# Fitting a minibinder to an anti-sigma factor antagonist

How does a small helical protein cover a surface that mixes nonpolar side chains with hydroxyl groups and charges? Burying hydrocarbon releases water and is usually favorable, but burying a polar group costs energy unless it finds a new partner. This site, on an anti-sigma factor antagonist from unclassified Candidatus Omnitrophota, presents both kinds of chemistry across its helices and loops.

Target sequence: MKIQMTNQGDVSVVELEGELDFHSSPELRSRLGELASKQAPKILIDLKKVGYMDSSGIATFVEAFQKTKRYHGRLILADLTPAVRGIFEIAKLESIFEIATDQDEAMNRFAGKN

Starting binder sequence: SNADEDNAAVEQMMRRMAAEFEASIRDDPEKMRKFRELAAEFERRVEEVKRNGGDMMDLMVWLLDGMDAIAAQ

Here is the predicted structure of the unmutated complex.
């Protein structure tokens, strides 16, 4: 799995590519933990190129969400593929997360434009 | 309530995660031994959360930590 991290203003943009499972989730957990340790105020996770995810992937996002919430940061997931969206729906955890259609919508929400 | 529904959904997800992890390590006897210990403690903690009204998301993070530590060996 590839993890690309950039900044767009005060938004930390995390773009993922490949499969998110028990083999790849430890690196992602480490990278998101680094953002949380620096109290990144706005984290955008782009899932556009994630074709497969198991429960370890969802748990990784739960951890990131909880850490971000503790310092009053905000985390948005964006560009879920149909396969990944199905996993969130089956798990019934989509209400816990803020999910945007794409990066543009996420950026508008971070800016308060809804 | 949404909190009760969230806890139930998280518990179900943790059980799926545990089953997926077990399948991924079934050919490694040493990891399987450690996983059985983790799973036994997981069951005790699930009952504690249900009894005391705690947060299943905290337990999910604990379980993920344990599984990642086993996988890294």
């Amino acid at each position: 799995m590839k993890i690309q991290m950039t900044n767009q203003g005060d938004v930390s943009v995390v773009e993922l590519e490949g499969e998110l499972d028990f083999h790849s989730s430890p690196e992602l957990r480490s990278r998101l933990g680094e953002l949380a340790s620096k109290q990144a105020p706005k984290i955008l996770i782009d899932l556009k190129k994630v074709g497969y995810m198991d429960s370890s992937g969802i748990a990784t996002f739960v951890e990131a969400f909880q850490k971000t919430k503790r310092y009053h940061g905000r985390l948005i997931l964006a560009d879920l593929t149909p396969a990944v969206r199905g996993i969130f729906e089956i798990a019934k955890l989509e209400s816990i997360f803020e999910i945007a259609t794409d990066q543009d919508e996420a950026m508008n929400r971070f800016a308060g434009k809804n | 309530s949404n909190a009760d529904e969230d806890n139930a959904a998280v518990e179900q997800m943790m059980r799926r995660m545990a089953a997926e992890f077990e399948a991924s390590i079934r050919d490694d006897p040493e990891k399987m031994r450690k996983f059985r210990e983790l799973a036994a403690e997981f069951e005790r903690r699930v009952e504690e959360v249900k009894r005391n009204g705690g947060d299943m998301m905290d337990l999910m993070v604990w379980l993920l930590d344990g599984m990642d530590a086993i996988a890294a060996q």

The 73-residue binder meets the target through its first and third helices. All structures, and the effect of every mutation, are computed predictions rather than measurements. Each trial mutates the best design so far, called the parent, and is compared with it.

## The two contacting helices

Trial 1 makes D6N, near the start of helix 1, and predicted affinity is about unchanged. Both aspartate and asparagine only graze target S95 and I96, so the charge appears to matter little here. The parent keeps D6.

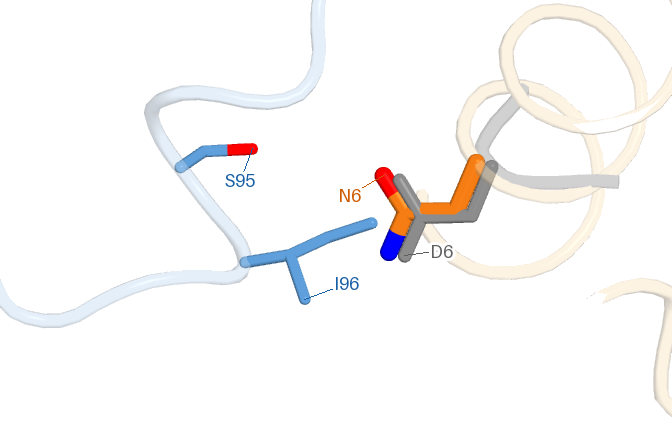
D6N beside target S95 and I96, with the old side chain gray, the new one orange and target residues blue. These views use one predicted model apiece and draw its polar contacts as dashes; the text counts only contacts that most of the models share.

In trial 2, L64D on helix 3 scores far below the parent. Leucine lies against target R29, S56 and A59, whereas the mutant cannot be placed reliably on the target. A likely cause is the cost of stripping water from a carboxylate where hydrocarbon used to fit, even with an arginine nearby.

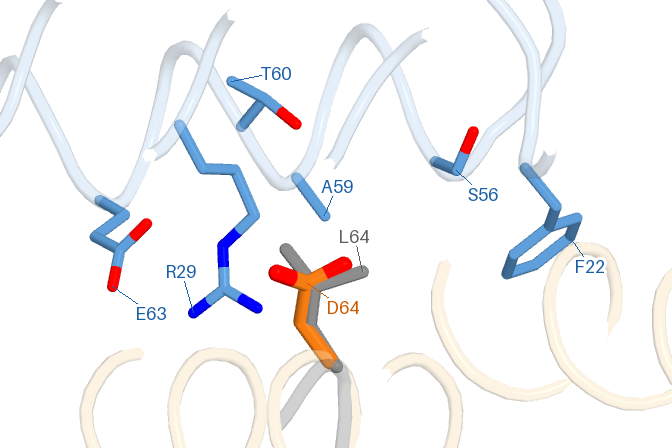
L64D laid onto the parent's pose, with target F22, R29, S56, A59, T60 and E63.

Trial 3, F21N on helix 1, is predicted to weaken binding greatly. The parent's phenylalanine meets F22, an aromatic residue in a target loop. With asparagine, no dependable arrangement of the complex emerges, which suggests that a small polar amide is a poor partner for that ring.

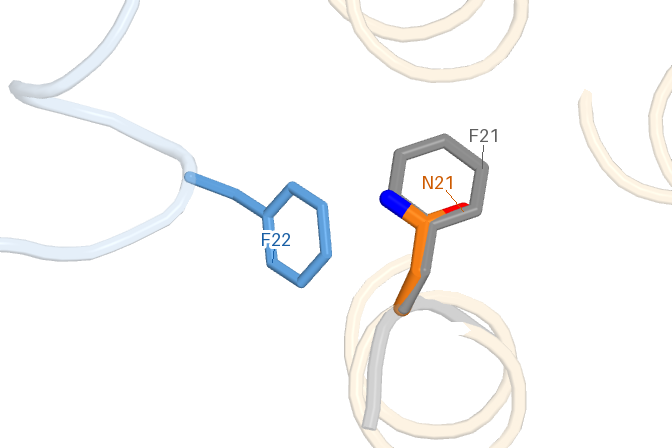
F21N laid onto the parent's pose, beside target F22.

With M13L on helix 1, in trial 4, predicted affinity increases. Methionine touches target S55, A91 and L93. Leucine keeps S55 and L93 but exchanges A91 for I58 and A59, while binder A9 gains contact with target L93 and binder M17 with target S56. The branched, less flexible side chain may fit this nonpolar patch more snugly. M13L is carried forward.

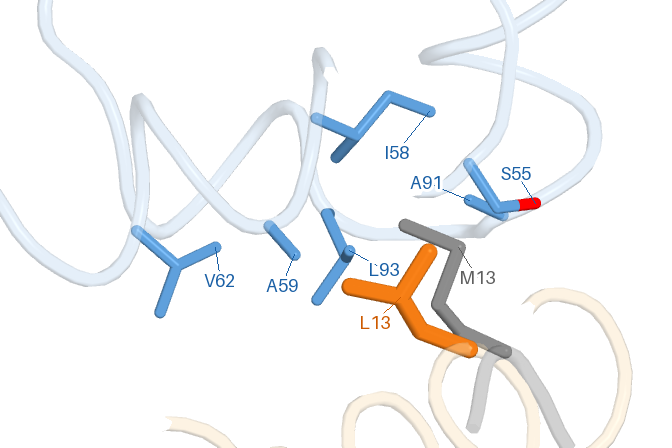
M13L among target S55, I58, A59, V62, A91 and L93.

## Around target S55 and A59

Trial 5 shortens an acid on helix 1 with E20D, which is computed to be strongly unfavorable. Glutamate hydrogen-bonds to both the side chain and the backbone of target S55, despite the like charge of target D54 nearby. Aspartate keeps the side-chain bond and touches target F22, but loses the backbone bond while staying close to D54.

The neighbors shift too: binder R16 and M17 make new contacts with S55, and those just gained by A9 and M17 disappear. Glutamate's extra methylene probably supplies the reach that this polar site needs.

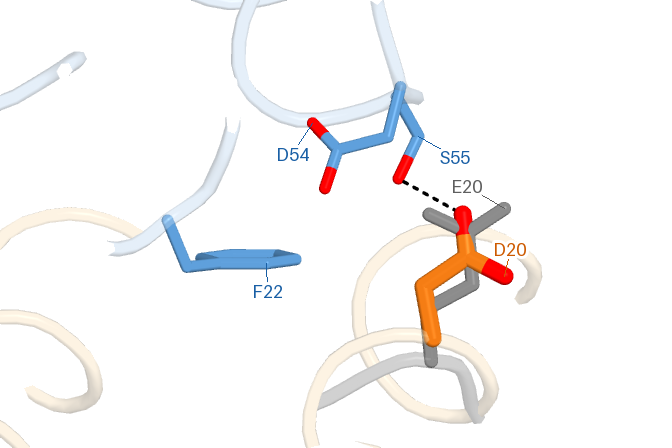
E20D with target F22, D54 and S55.

M60Y on helix 3, in trial 6, is predicted to destabilize the complex severely. Methionine rests on target A59 and V62, and the tyrosine variant has no well-defined binding position. A flexible chain can adapt to a helix surface where a rigid phenol ring may find too little room.

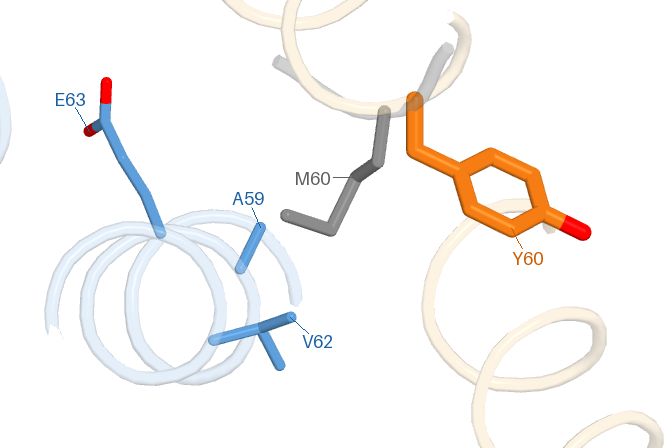
M60Y laid onto the parent's pose, with target A59, V62 and E63.

Trial 7 places M17E on helix 1, and predicted affinity decreases sharply. Methionine spans target F22, S55, S56 and A59. Glutamate hydrogen-bonds to S55 and the backbone of S56 but leaves F22 and A59. Binder E20 also loses its bond to the S55 backbone, and binder M67 its contact with F22. The new hydrogen bonds apparently cannot repay the lost packing and the burial of a charge.

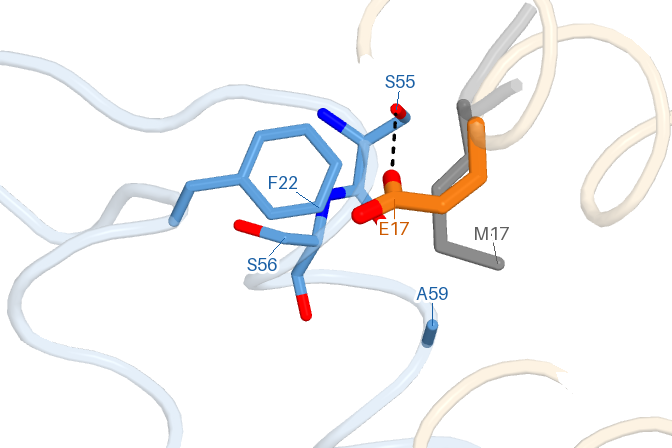
M17E with target F22, S55, S56 and A59.

## Either end of helix 3

In trial 8, A71L, near the end of helix 3, scores above the parent. Alanine makes no lasting contact, whereas leucine reaches target F22, and binder E20 now touches that residue too. Covering more of the aromatic surface plausibly explains the gain. The parent now carries M13L+A71L.

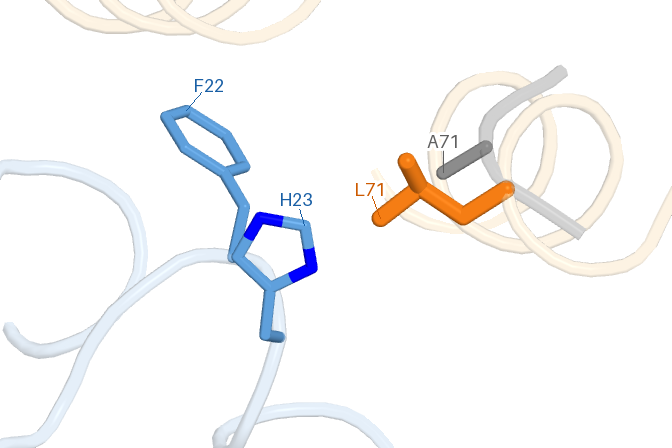
A71L beside target F22 and H23.

Trial 9 makes D55Q in the binder loop before helix 3 and is predicted to weaken binding substantially. Aspartate only brushes target Q66, and glutamine has no persistent contact, but binder D58 loses its hydrogen bond to Q66. Aspartates often organize the start of a helix, so the effect may be indirect. The contacts alone do not explain its size.

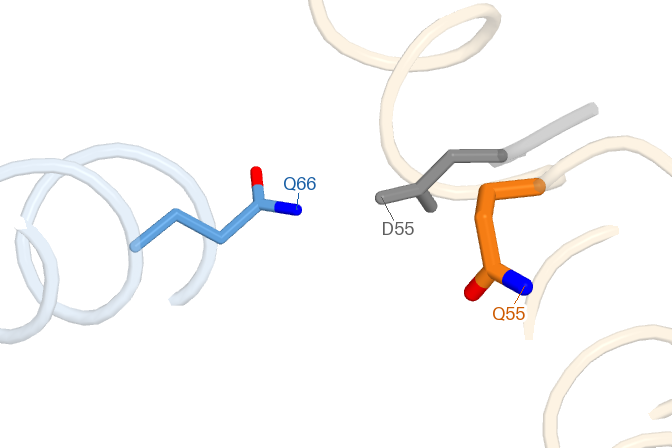
Binder mutation D55Q near target Q66.

## Helix 1 opposite target F22 and S55

Trial 10, F21L, is computed to be unfavorable. Although leucine is nonpolar, it does not hold phenylalanine's contact with target F22. New contacts from binder A9 to target K92 and from binder L64 to target E63 seem insufficient to compensate.

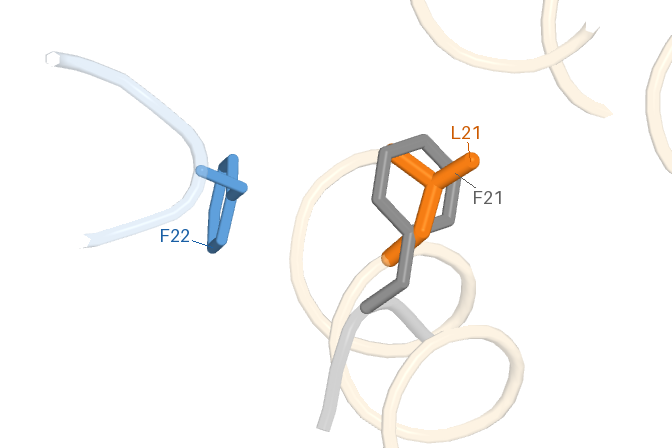
F21L beside target F22.

F21V, in trial 11, also scores below the parent. Valine does touch target F22, but other contacts lapse: binder M17 with target S56, binder E20 with target F22, and binder D68 with target P26. Simply reaching F22 appears inadequate, and the binder's broad aromatic ring may also support the packing around it.

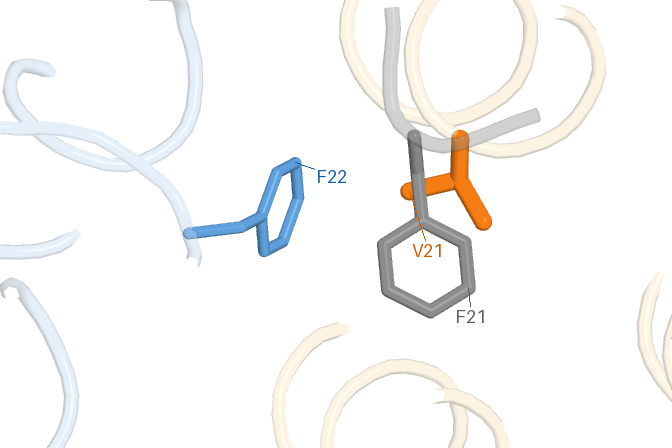
F21V beside target F22.

Trial 12 exchanges one positive side chain for another with R16K and scores about level with the parent. Arginine hydrogen-bonds to the backbone of target I90. Lysine gives this up and only skims target S55, while binder M17 gains a backbone hydrogen bond with S55. Either the changes offset each other or the arginine bond contributes little. R16 stays.

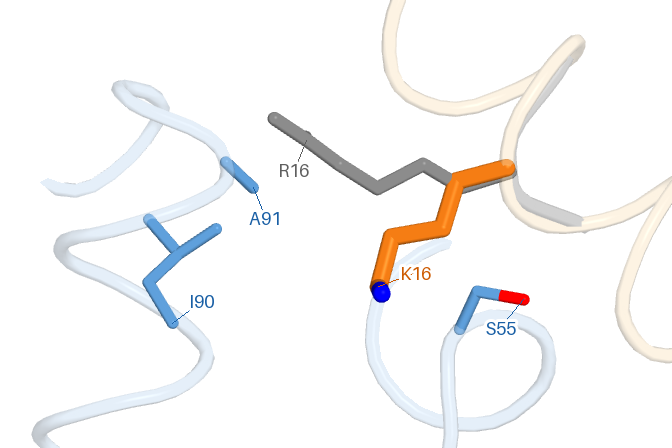
R16K with target S55, I90 and A91.

Under M17I, in trial 13, predicted affinity decreases greatly. Of methionine's contacts with target F22, S55, S56 and A59, isoleucine retains only S55. Both a charged and a nonpolar replacement thus lose F22 and A59, suggesting that this position needs length and flexibility as well as hydrophobicity.

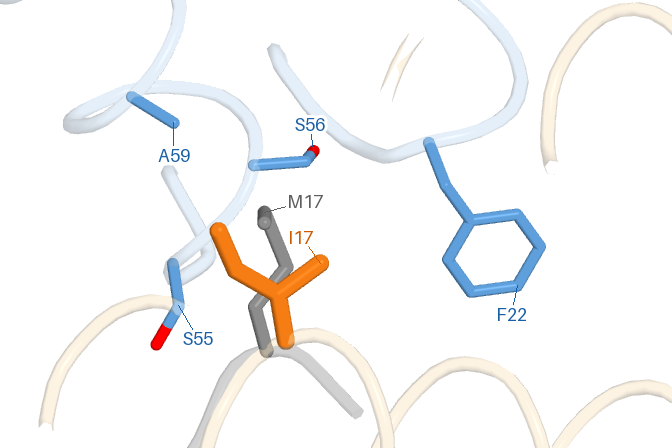
M17I with target F22, S55, S56 and A59.

Trial 14 introduces E20Y, which is predicted to destabilize the complex strongly. Glutamate's hydrogen bonds to target S55 and its contact with target F22 give way to a complex of uncertain geometry. Removing the negative charge near target D54 might seem helpful, but tyrosine, like aspartate, probably cannot reproduce glutamate's fit to S55.

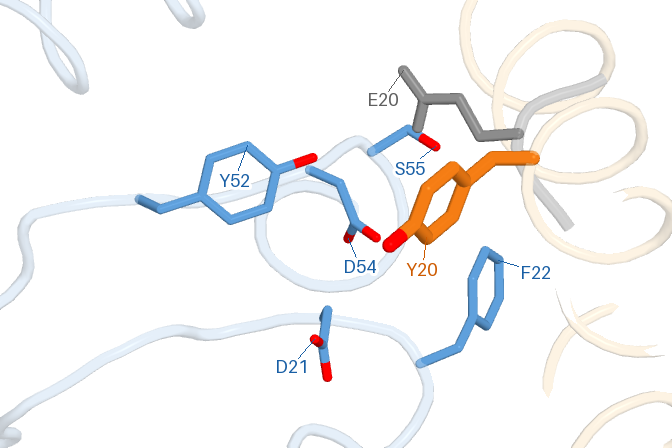
E20Y laid onto the parent's pose, with target D21, F22, Y52, D54 and S55.

## The target surface from F22 to R29

In trial 15, D68M on helix 3 scores far below the parent. Aspartate lies against target P26 and forms a salt bridge with target R29. The mutant docks differently, with methionine against target S55 and I87. The charge pair may therefore help set the binder's orientation, something a nonpolar side chain does less specifically.

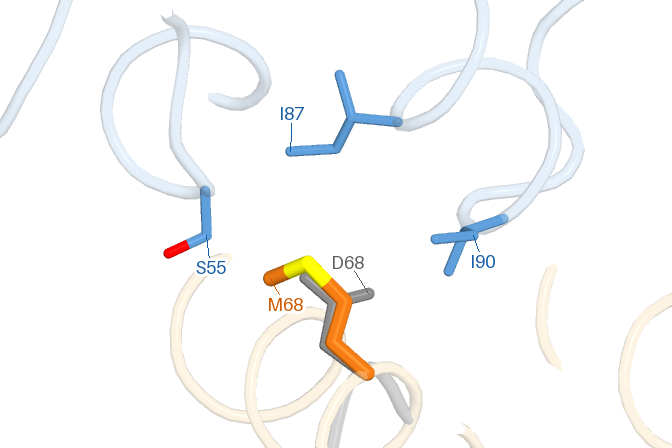
D68M with target S55, I87 and I90, the parent laid onto the new pose.

Trial 16 removes a helix 1 side chain with F21G and is predicted to weaken binding. Glycine hardly reaches target F22, and binder M17 and E20 lose their contacts with it too. Binder S24 now touches F22 and hydrogen-bonds to target H23, and binder L64 meets target E63, apparently without replacing the missing ring. The penalty is milder than for F21N, but that trial used an earlier parent, so the two are not directly comparable.

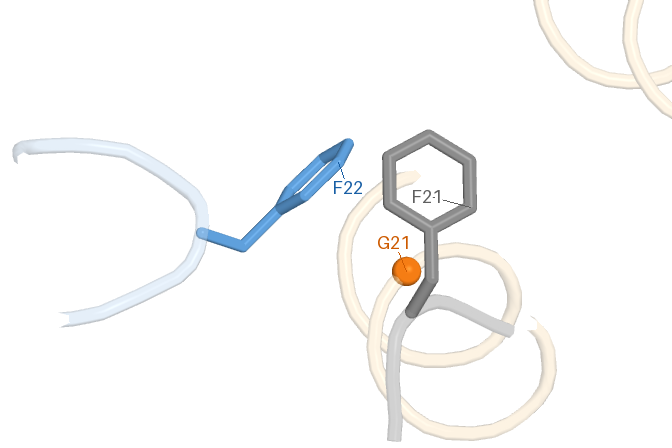
F21G beside target F22.

S24L on helix 1, in trial 17, is predicted to strengthen binding. The parent's serine has no consistent contact, whereas leucine lies against target F22 and H23, although binder M17 loses target S56. As at position 71, a larger nonpolar side chain probably helps by extending coverage of this loop. S24L is kept.

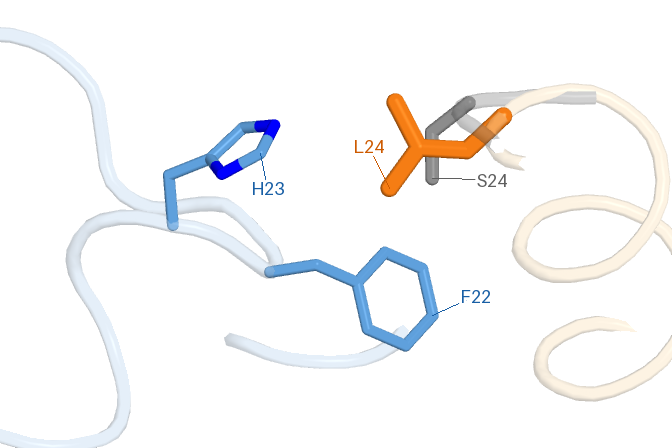
S24L beside target F22 and H23.

## The interface as a whole

The best design carries M13L+S24L+A71L. It scores far above the starting binder, and its interface is predicted with confidence.

Final binder sequence: SNADEDNAAVEQLMRRMAAEFEALIRDDPEKMRKFRELAAEFERRVEEVKRNGGDMMDLMVWLLDGMDAILAQ

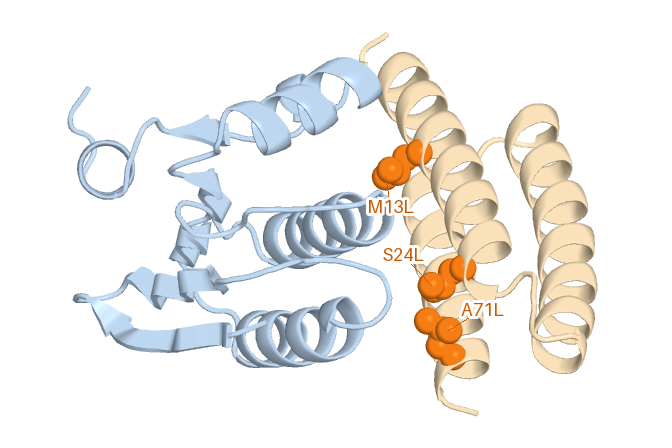
The final complex, with the target pale blue, the binder pale orange and the side chains that differ from the start as orange spheres.

The predictions favor a closely fitted nonpolar center. Binder L13, M17, M60 and L64 gather around target A59, with leucine preferred to methionine at 13 and long, flexible methionine preferred to the replacements tried at 17 and 60. They also favor enclosing target F22, using the binder's aromatic F21 alongside M17 and M67, with leucines at 24 and 71 extending the cover.

The favored polar contacts are specific: glutamate at binder position 20 to reach the side chain and backbone of target S55, and aspartate at 68 to pair with target R29. Binder D55 is best retained, perhaps because it supports binder D58, which meets target Q66 and R70 in the final model. Binder positions 6 and 16 tolerate the conservative changes tried.

The predictions argue against placing charge in the nonpolar center, putting tyrosine at 20 or 60, shortening the reach of 17 or 20, removing the ring at 21 or giving up the salt bridge at 68. They favor added hydrocarbon where a small side chain leaves the target's aromatic loop uncovered.